# A nanobody against a Microgenomates histone deacetylase domain

The starting design was a 121-residue nanobody (VHH) modelled against a histone deacetylase domain-containing protein from the Microgenomates group. All structures and effects on binding described here were computed, not measured. Residues are numbered sequentially along each chain, without an antibody numbering scheme.

Target: MERSSNKNIKVGYFYVGKDVQHECREFSHPESAKRLSLIEKQINNNEHLSDLVFIPQSEVIEGCVELAHDLKYIDKIKSVSKRIRNKNWYLDRGDTYIDKGTFEAAYLAASTACAAIQYVTENKLNHAFCAIRPPGHHASSKEFGGFCIFNNVAIASKFFLNLCPDKKVLIIDWDTHFGNGTFSIVKKLDSIYFFDISTMRLAFFEDQSGMLDRYEQRSR

Starting design: EVQLVESGGGLVQPGGSLRLSCAASGSIRRIILMAWYRQAPGKGRELVAGIFGRRFIYYADSVKGRFTISRDNAKNTLYLQMNSLRPEDTAVYYCAFLAYFPGNDRPSRYWGQGTLVTVSS

The nanobody lay across several target helices and their adjoining loops. Its CDR2 reached from the target's Ile61 and Glu62 to Gln118 and Phe159. CDR1 met the target's Gly63 and Glu66, while CDR3 covered the stretch from Asp70 to Lys72. The framework also took part, with the binder's Tyr37 and Leu47 against the target's Asn162 and Leu163, respectively.

Each mutant was made from, and compared with, the best design at that point, called the template.

## CDR2 beside the target's Ile61 and Glu62

G53A added a methyl group to a CDR2 glycine that only grazed the target's Glu62. Computationally, the mutant bound far less favorably than the template, and it was dropped. It could not be placed reliably on the target. The loop may have had no room for a side chain here, or may have needed a backbone shape that only glycine adopts easily.

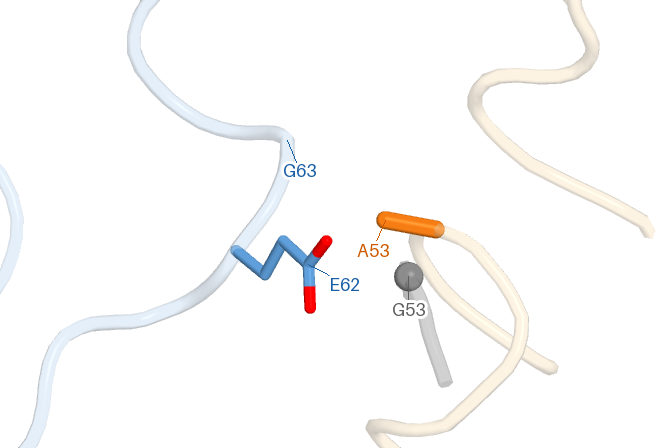
G53A beside the target's Glu62 and Gly63, with the old side chain in gray, the new one in orange and target residues in blue. Here and below, any dashes link polar atoms that lie close in one sampled model; the description keeps to bonds found in a majority of the models.

F56R/Y59I changed two CDR2 residues. Phe56 had rested against the target's Ile61, Gln118 and Phe159, whereas Tyr59 had no consistent contact. Predicted affinity went down, and the template stayed. Arg56 retained only Ile61, Ile59 stayed clear of the target, and the binder's Arg106 stopped packing against the target's Asp70. A long, charged side chain probably suited this partly nonpolar patch poorly, although the two mutations were not separated.

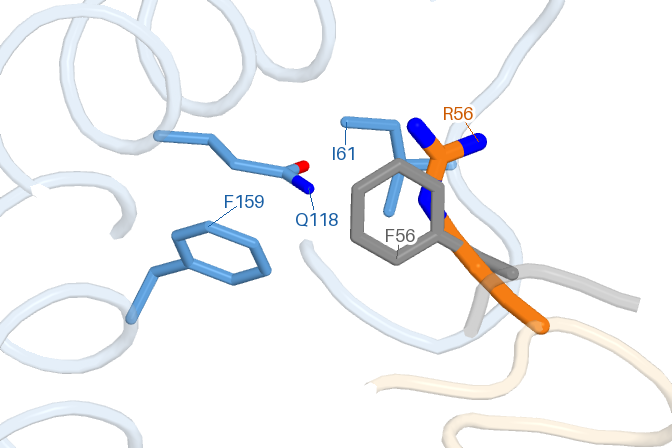
F56R with the target's Ile61, Gln118 and Phe159.

## CDR3 around the target's Leu71

Y100F removed the hydroxyl from a CDR3 ring that lay against the target's Glu66 and Leu71. Carrying it, the binder formed a stronger predicted interaction, and this mutant became the template. Phe100 kept the same partners, so the contacts alone did not explain the gain. The hydroxyl had made no hydrogen bond to the target, and removing it may have spared the cost of partly burying a polar group.

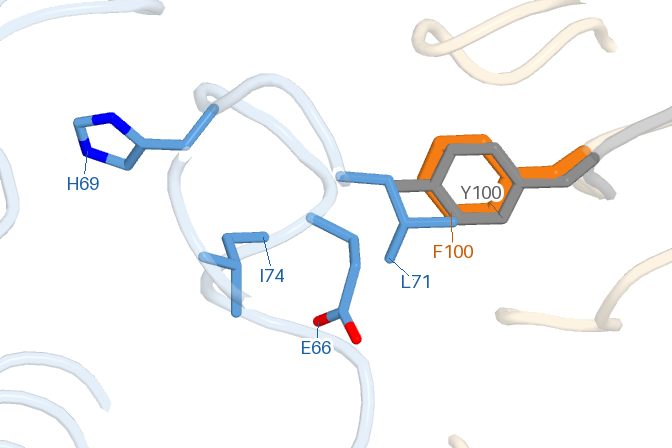
Y100F among the target's Glu66, His69, Leu71 and Ile74.

D105M replaced a CDR3 aspartate that touched the target's Asp70 and Lys72 and shared a backbone hydrogen bond with its Leu71. In the starting design it had also formed a salt bridge with Lys72. The expected effect was weaker binding, and Asp105 was retained. Met105 still touched Asp70 and Lys72, but could form no salt bridge and lost the backbone bond. The binder's Arg29 also came away from Leu71, and a new salt bridge from its Arg55 to the target's Glu59 did not compensate. A short polar residue probably held the loop better against this charged edge.

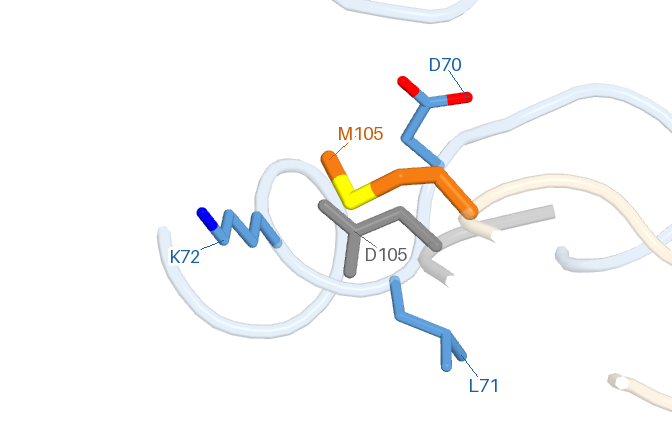
D105M with the target's Asp70, Leu71 and Lys72.

## CDR1 and CDR2 across the middle of the site

I32V/F56H shortened Ile32 in CDR1, which sat on the target's Gly63 and Glu66, and put a polar ring in place of Phe56, which touched its Ile61, Gln118 and Phe159. The pair was predicted to stabilize binding, and both mutations entered the template. Val32 kept the same partners. His56 gave up Phe159 but stayed on Ile61 and hydrogen-bonded to Gln118. Nearby, the binder's Phe52 gained the target's Leu163, while its Arg54 lost some packing against Glu62. Histidine plausibly suited a spot with both nonpolar and polar neighbors, but neither mutation could be credited alone.

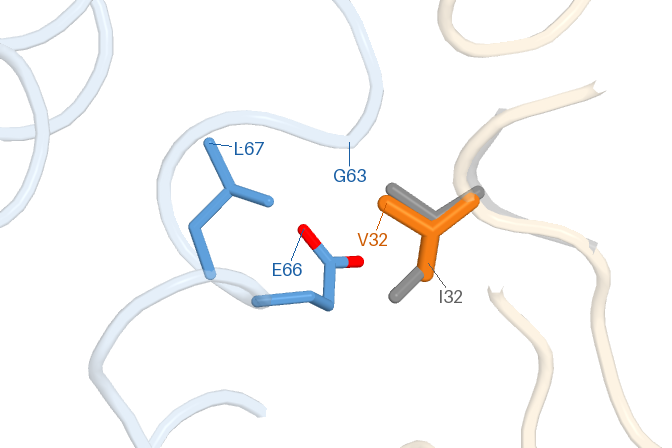
I32V with the target's Gly63, Glu66 and Leu67.

F52G/G53T altered neighboring CDR2 positions. Phe52 leaned on the target's Phe159 and Leu163, and Gly53 by now shared a backbone hydrogen bond with its Glu62. In the model, this binder compared very unfavorably with the template and was discarded. No dependable binding position emerged. Either removing the large ring or putting a branched side chain at position 53, where even alanine had fared badly, could have been responsible.

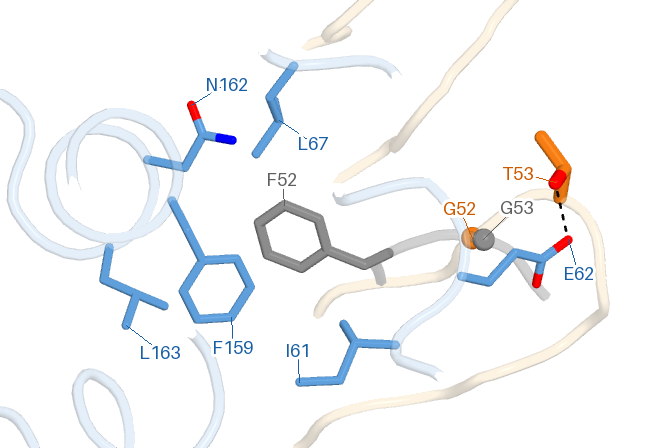
F52G/G53T with the target's Ile61, Glu62, Leu67, Phe159, Asn162 and Leu163.

V32L lengthened the CDR1 side chain resting on the target's Gly63 and Glu66. Computed affinity fell, so valine stayed. Leu32 touched only Gly63. The binder's Phe52 shifted from the target's Leu163 toward Ile61 and Gly63, its Gly53 lost the bond to Glu62, and its Arg29 left Leu71, although its Tyr37 gained a hydrogen bond to the Leu163 backbone. Isoleucine and valine both branch next to the backbone and both had reached Glu66, so leucine's shape, more than its size, may have disturbed the fit.

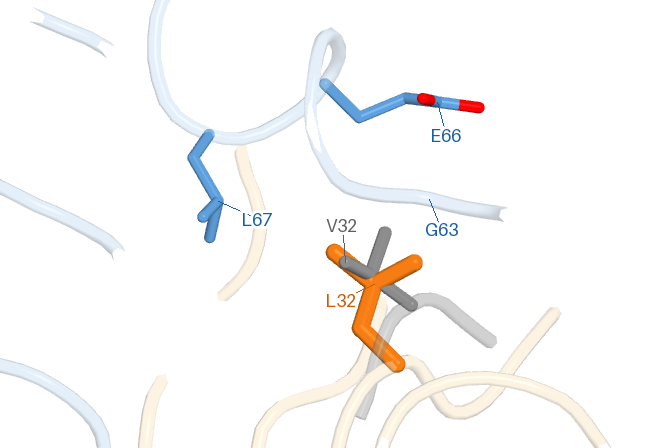
V32L with the target's Gly63, Glu66 and Leu67.

G53P put a rigid residue at the CDR2 glycine whose backbone bonded to the target's Glu62. With proline, the modelled interaction was far weaker than the template's, and the mutation was rejected. Again the complex had no well-defined arrangement. Proline restricts the backbone and lacks an amide hydrogen, but the similar result with alanine suggested a broader need for glycine's small size or flexibility.

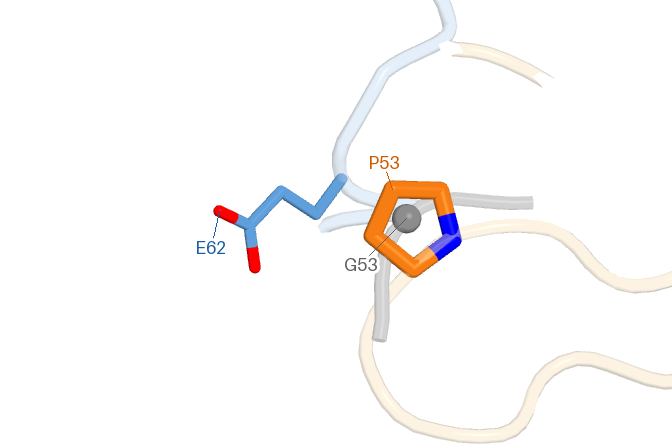
G53P beside the target's Glu62.

Y58A cut back a CDR2 tyrosine that spread over the target's Gln118, Thr121, Glu122 and Leu163. The predicted effect was stronger binding, and the mutant became the template. Ala58 only brushed Gln118, Glu122 and Leu163, but the backbone of the binder's Ile57 now hydrogen-bonded to Gln118. Despite its broad contact, the tyrosine may have propped this strand away from the target helix.

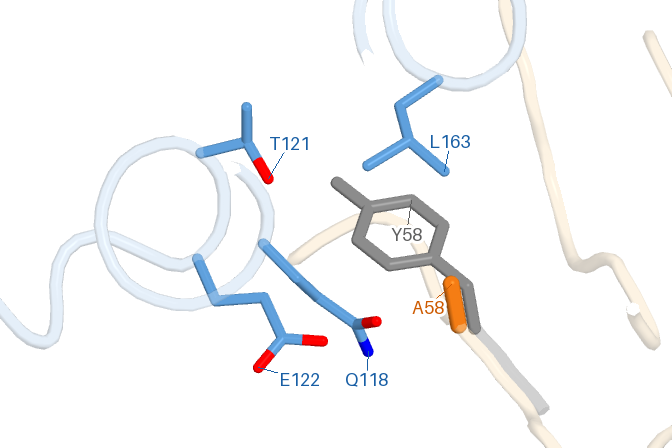
Y58A with the target's Gln118, Thr121, Glu122 and Leu163.

## The rim at the target's Asp70 and Leu71

R29Y exchanged a CDR1 arginine lying against the target's Leu71 for an aromatic residue. It was computed to be neutral for binding and was not carried forward. Tyr29 made the same contact. The binder's Arg30 gained a salt bridge to the target's Asp75, and its Arg45 a backbone hydrogen bond to Asp166, without clear benefit. Leu71 seemed to accept either a ring or the hydrocarbon stem of arginine.

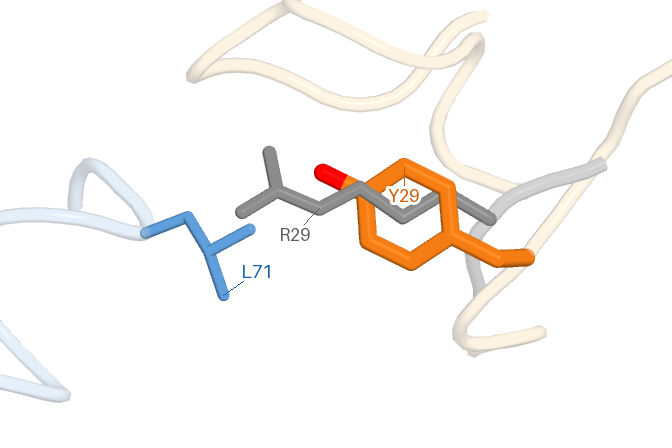
R29Y beside the target's Leu71.

R106T shortened a CDR3 arginine that formed a salt bridge with the target's Asp70 but also approached its positively charged Lys158. Computationally, the mutant bound comparably to the template, which was kept. Thr106 hardly reached Asp70. The binder's Asp105 no longer sat close to that like charge, and its Arg30 gained contact with the target's Leu71. Losing the salt bridge may have been offset by relief from repulsion.

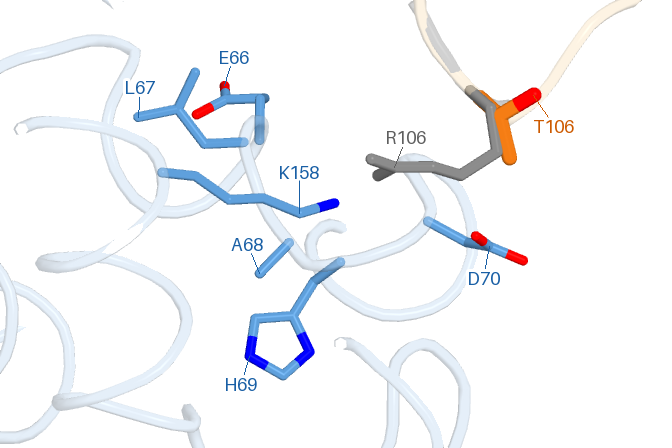
R106T with the target's Glu66, His69, Asp70 and Lys158.

## The patch at the target's Phe159 and the flanking charges

F52L substituted a smaller hydrophobic residue for the CDR2 ring that contacted the target's Phe159, Asn162 and Leu163. Predicted affinity dropped, and Phe52 stayed. Leu52 kept Phe159 but otherwise turned toward the target's Gly63, Cys64 and Leu67. The hydrogen bonds from the binder's Ile57 and Asp61 to the target's Gln118 and Asn123 disappeared. New contacts elsewhere, including the binder's His56 against Phe159, did not make up the difference. The flat ring probably spanned this patch and positioned its neighbors better than leucine could.

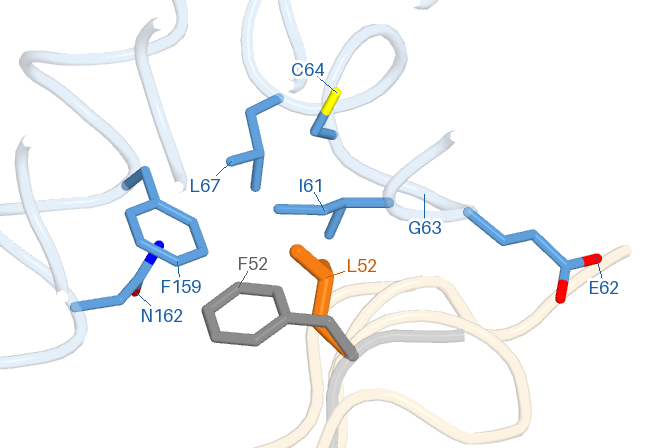
F52L with the target's Gly63, Cys64, Leu67, Phe159 and Asn162.

R55K/R106M changed two arginines, Arg55 in CDR2 paired with the target's Glu59, and Arg106 in CDR3 paired with its Asp70 near Lys158. The mutant's predicted interaction roughly matched the template's, and neither mutation was adopted. Lys55 preserved its salt bridge, Met106 lay along the target's His69 and Asp70, and the binder's Arg30 paired with Asp75. Together with R106T, this suggested that charge at position 106 brought little net benefit.

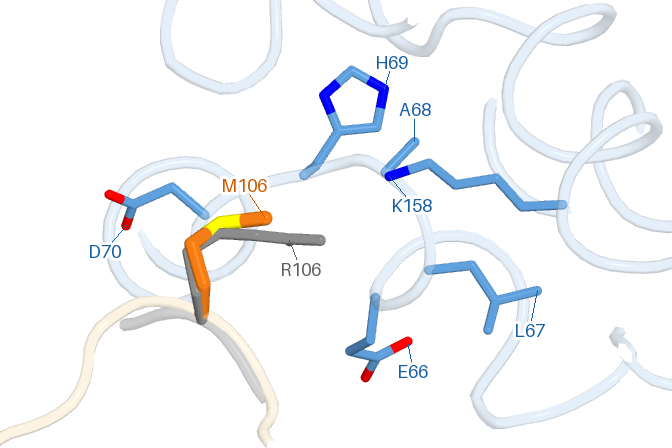
R106M with the target's His69, Asp70 and Lys158.

F52K/L98I put a charge in place of Phe52, which met the target's Phe159, Asn162 and Leu163, and reshaped Leu98 in CDR3, which lightly touched its Leu67. Binding was expected to become much weaker, and the template stood. The model found no convincing placement for this mutant. Burying lysine among nonpolar residues was the likelier cause, given that even leucine at position 52 had been unfavorable, but L98I was never tested alone.

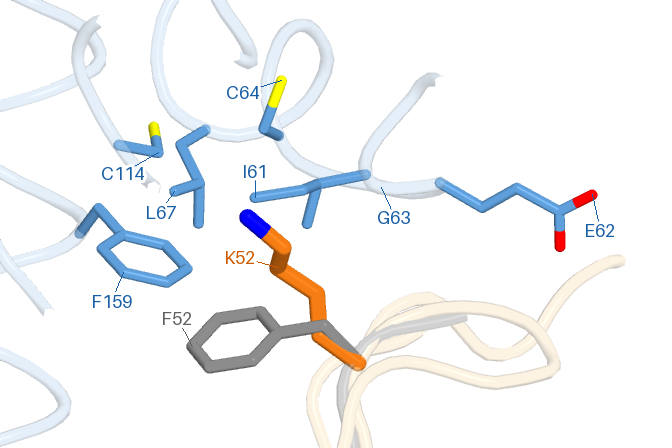
F52K, laid onto the template's pose, with the target's Ile61, Gly63, Leu67 and Phe159.

P107R introduced a long, basic side chain at a CDR3 proline that skimmed the target's Glu66. The mutation was predicted to be about neutral and was left out. Arg107 hydrogen-bonded to the backbone of the target's Glu66 and His69, lay against Leu67 and Ala68, and formed a salt bridge with Asp70. It also approached Lys158, and the binder's Asp105 lost its contact with Asp70. Repulsion and the loss of proline's rigidity may have cancelled the added contacts.

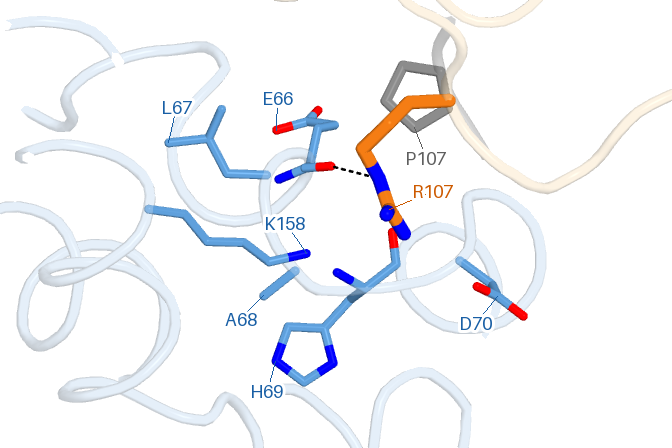
P107R with the target's Glu66, Leu67, Ala68, His69, Asp70 and Lys158.

## The interface as a whole

The best design carried I32V/F56H/Y58A/Y100F. Its interface was modelled with confidence, and its predicted binding was far better than that of the starting design.

Final design: EVQLVESGGGLVQPGGSLRLSCAASGSIRRIVLMAWYRQAPGKGRELVAGIFGRRHIAYADSVKGRFTISRDNAKNTLYLQMNSLRPEDTAVYYCAFLAFFPGNDRPSRYWGQGTLVTVSS

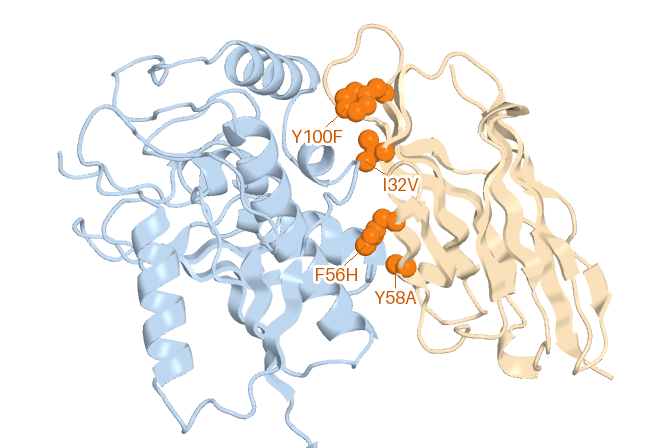
The final complex, with the target in pale blue, the binder in pale orange and side chains that differ from the start as orange spheres.

The predictions favored a binder anchored through CDR2, with phenylalanine at position 52 against the target's Phe159 and Leu163, and glycine at 53 beside its Glu62. Near the target's Gln118, they favored a small residue at 58 and, as a pair, histidine at 56 with valine at 32 over Gly63 and Glu66. In CDR3 they preferred phenylalanine to tyrosine at 100, against the target's Leu71, and aspartate to methionine at 105, beside its Lys72.

They argued against any side chain at binder position 53, a smaller or charged residue at 52, leucine at 32 and probably arginine at 56. Positions 29, 55, 106 and 107 tolerated the substitutions tried, and extra salt bridges around the rim brought no clear predicted gain. The modelled target appeared to reward a close fit and backbone hydrogen bonds more than added bulk or charge.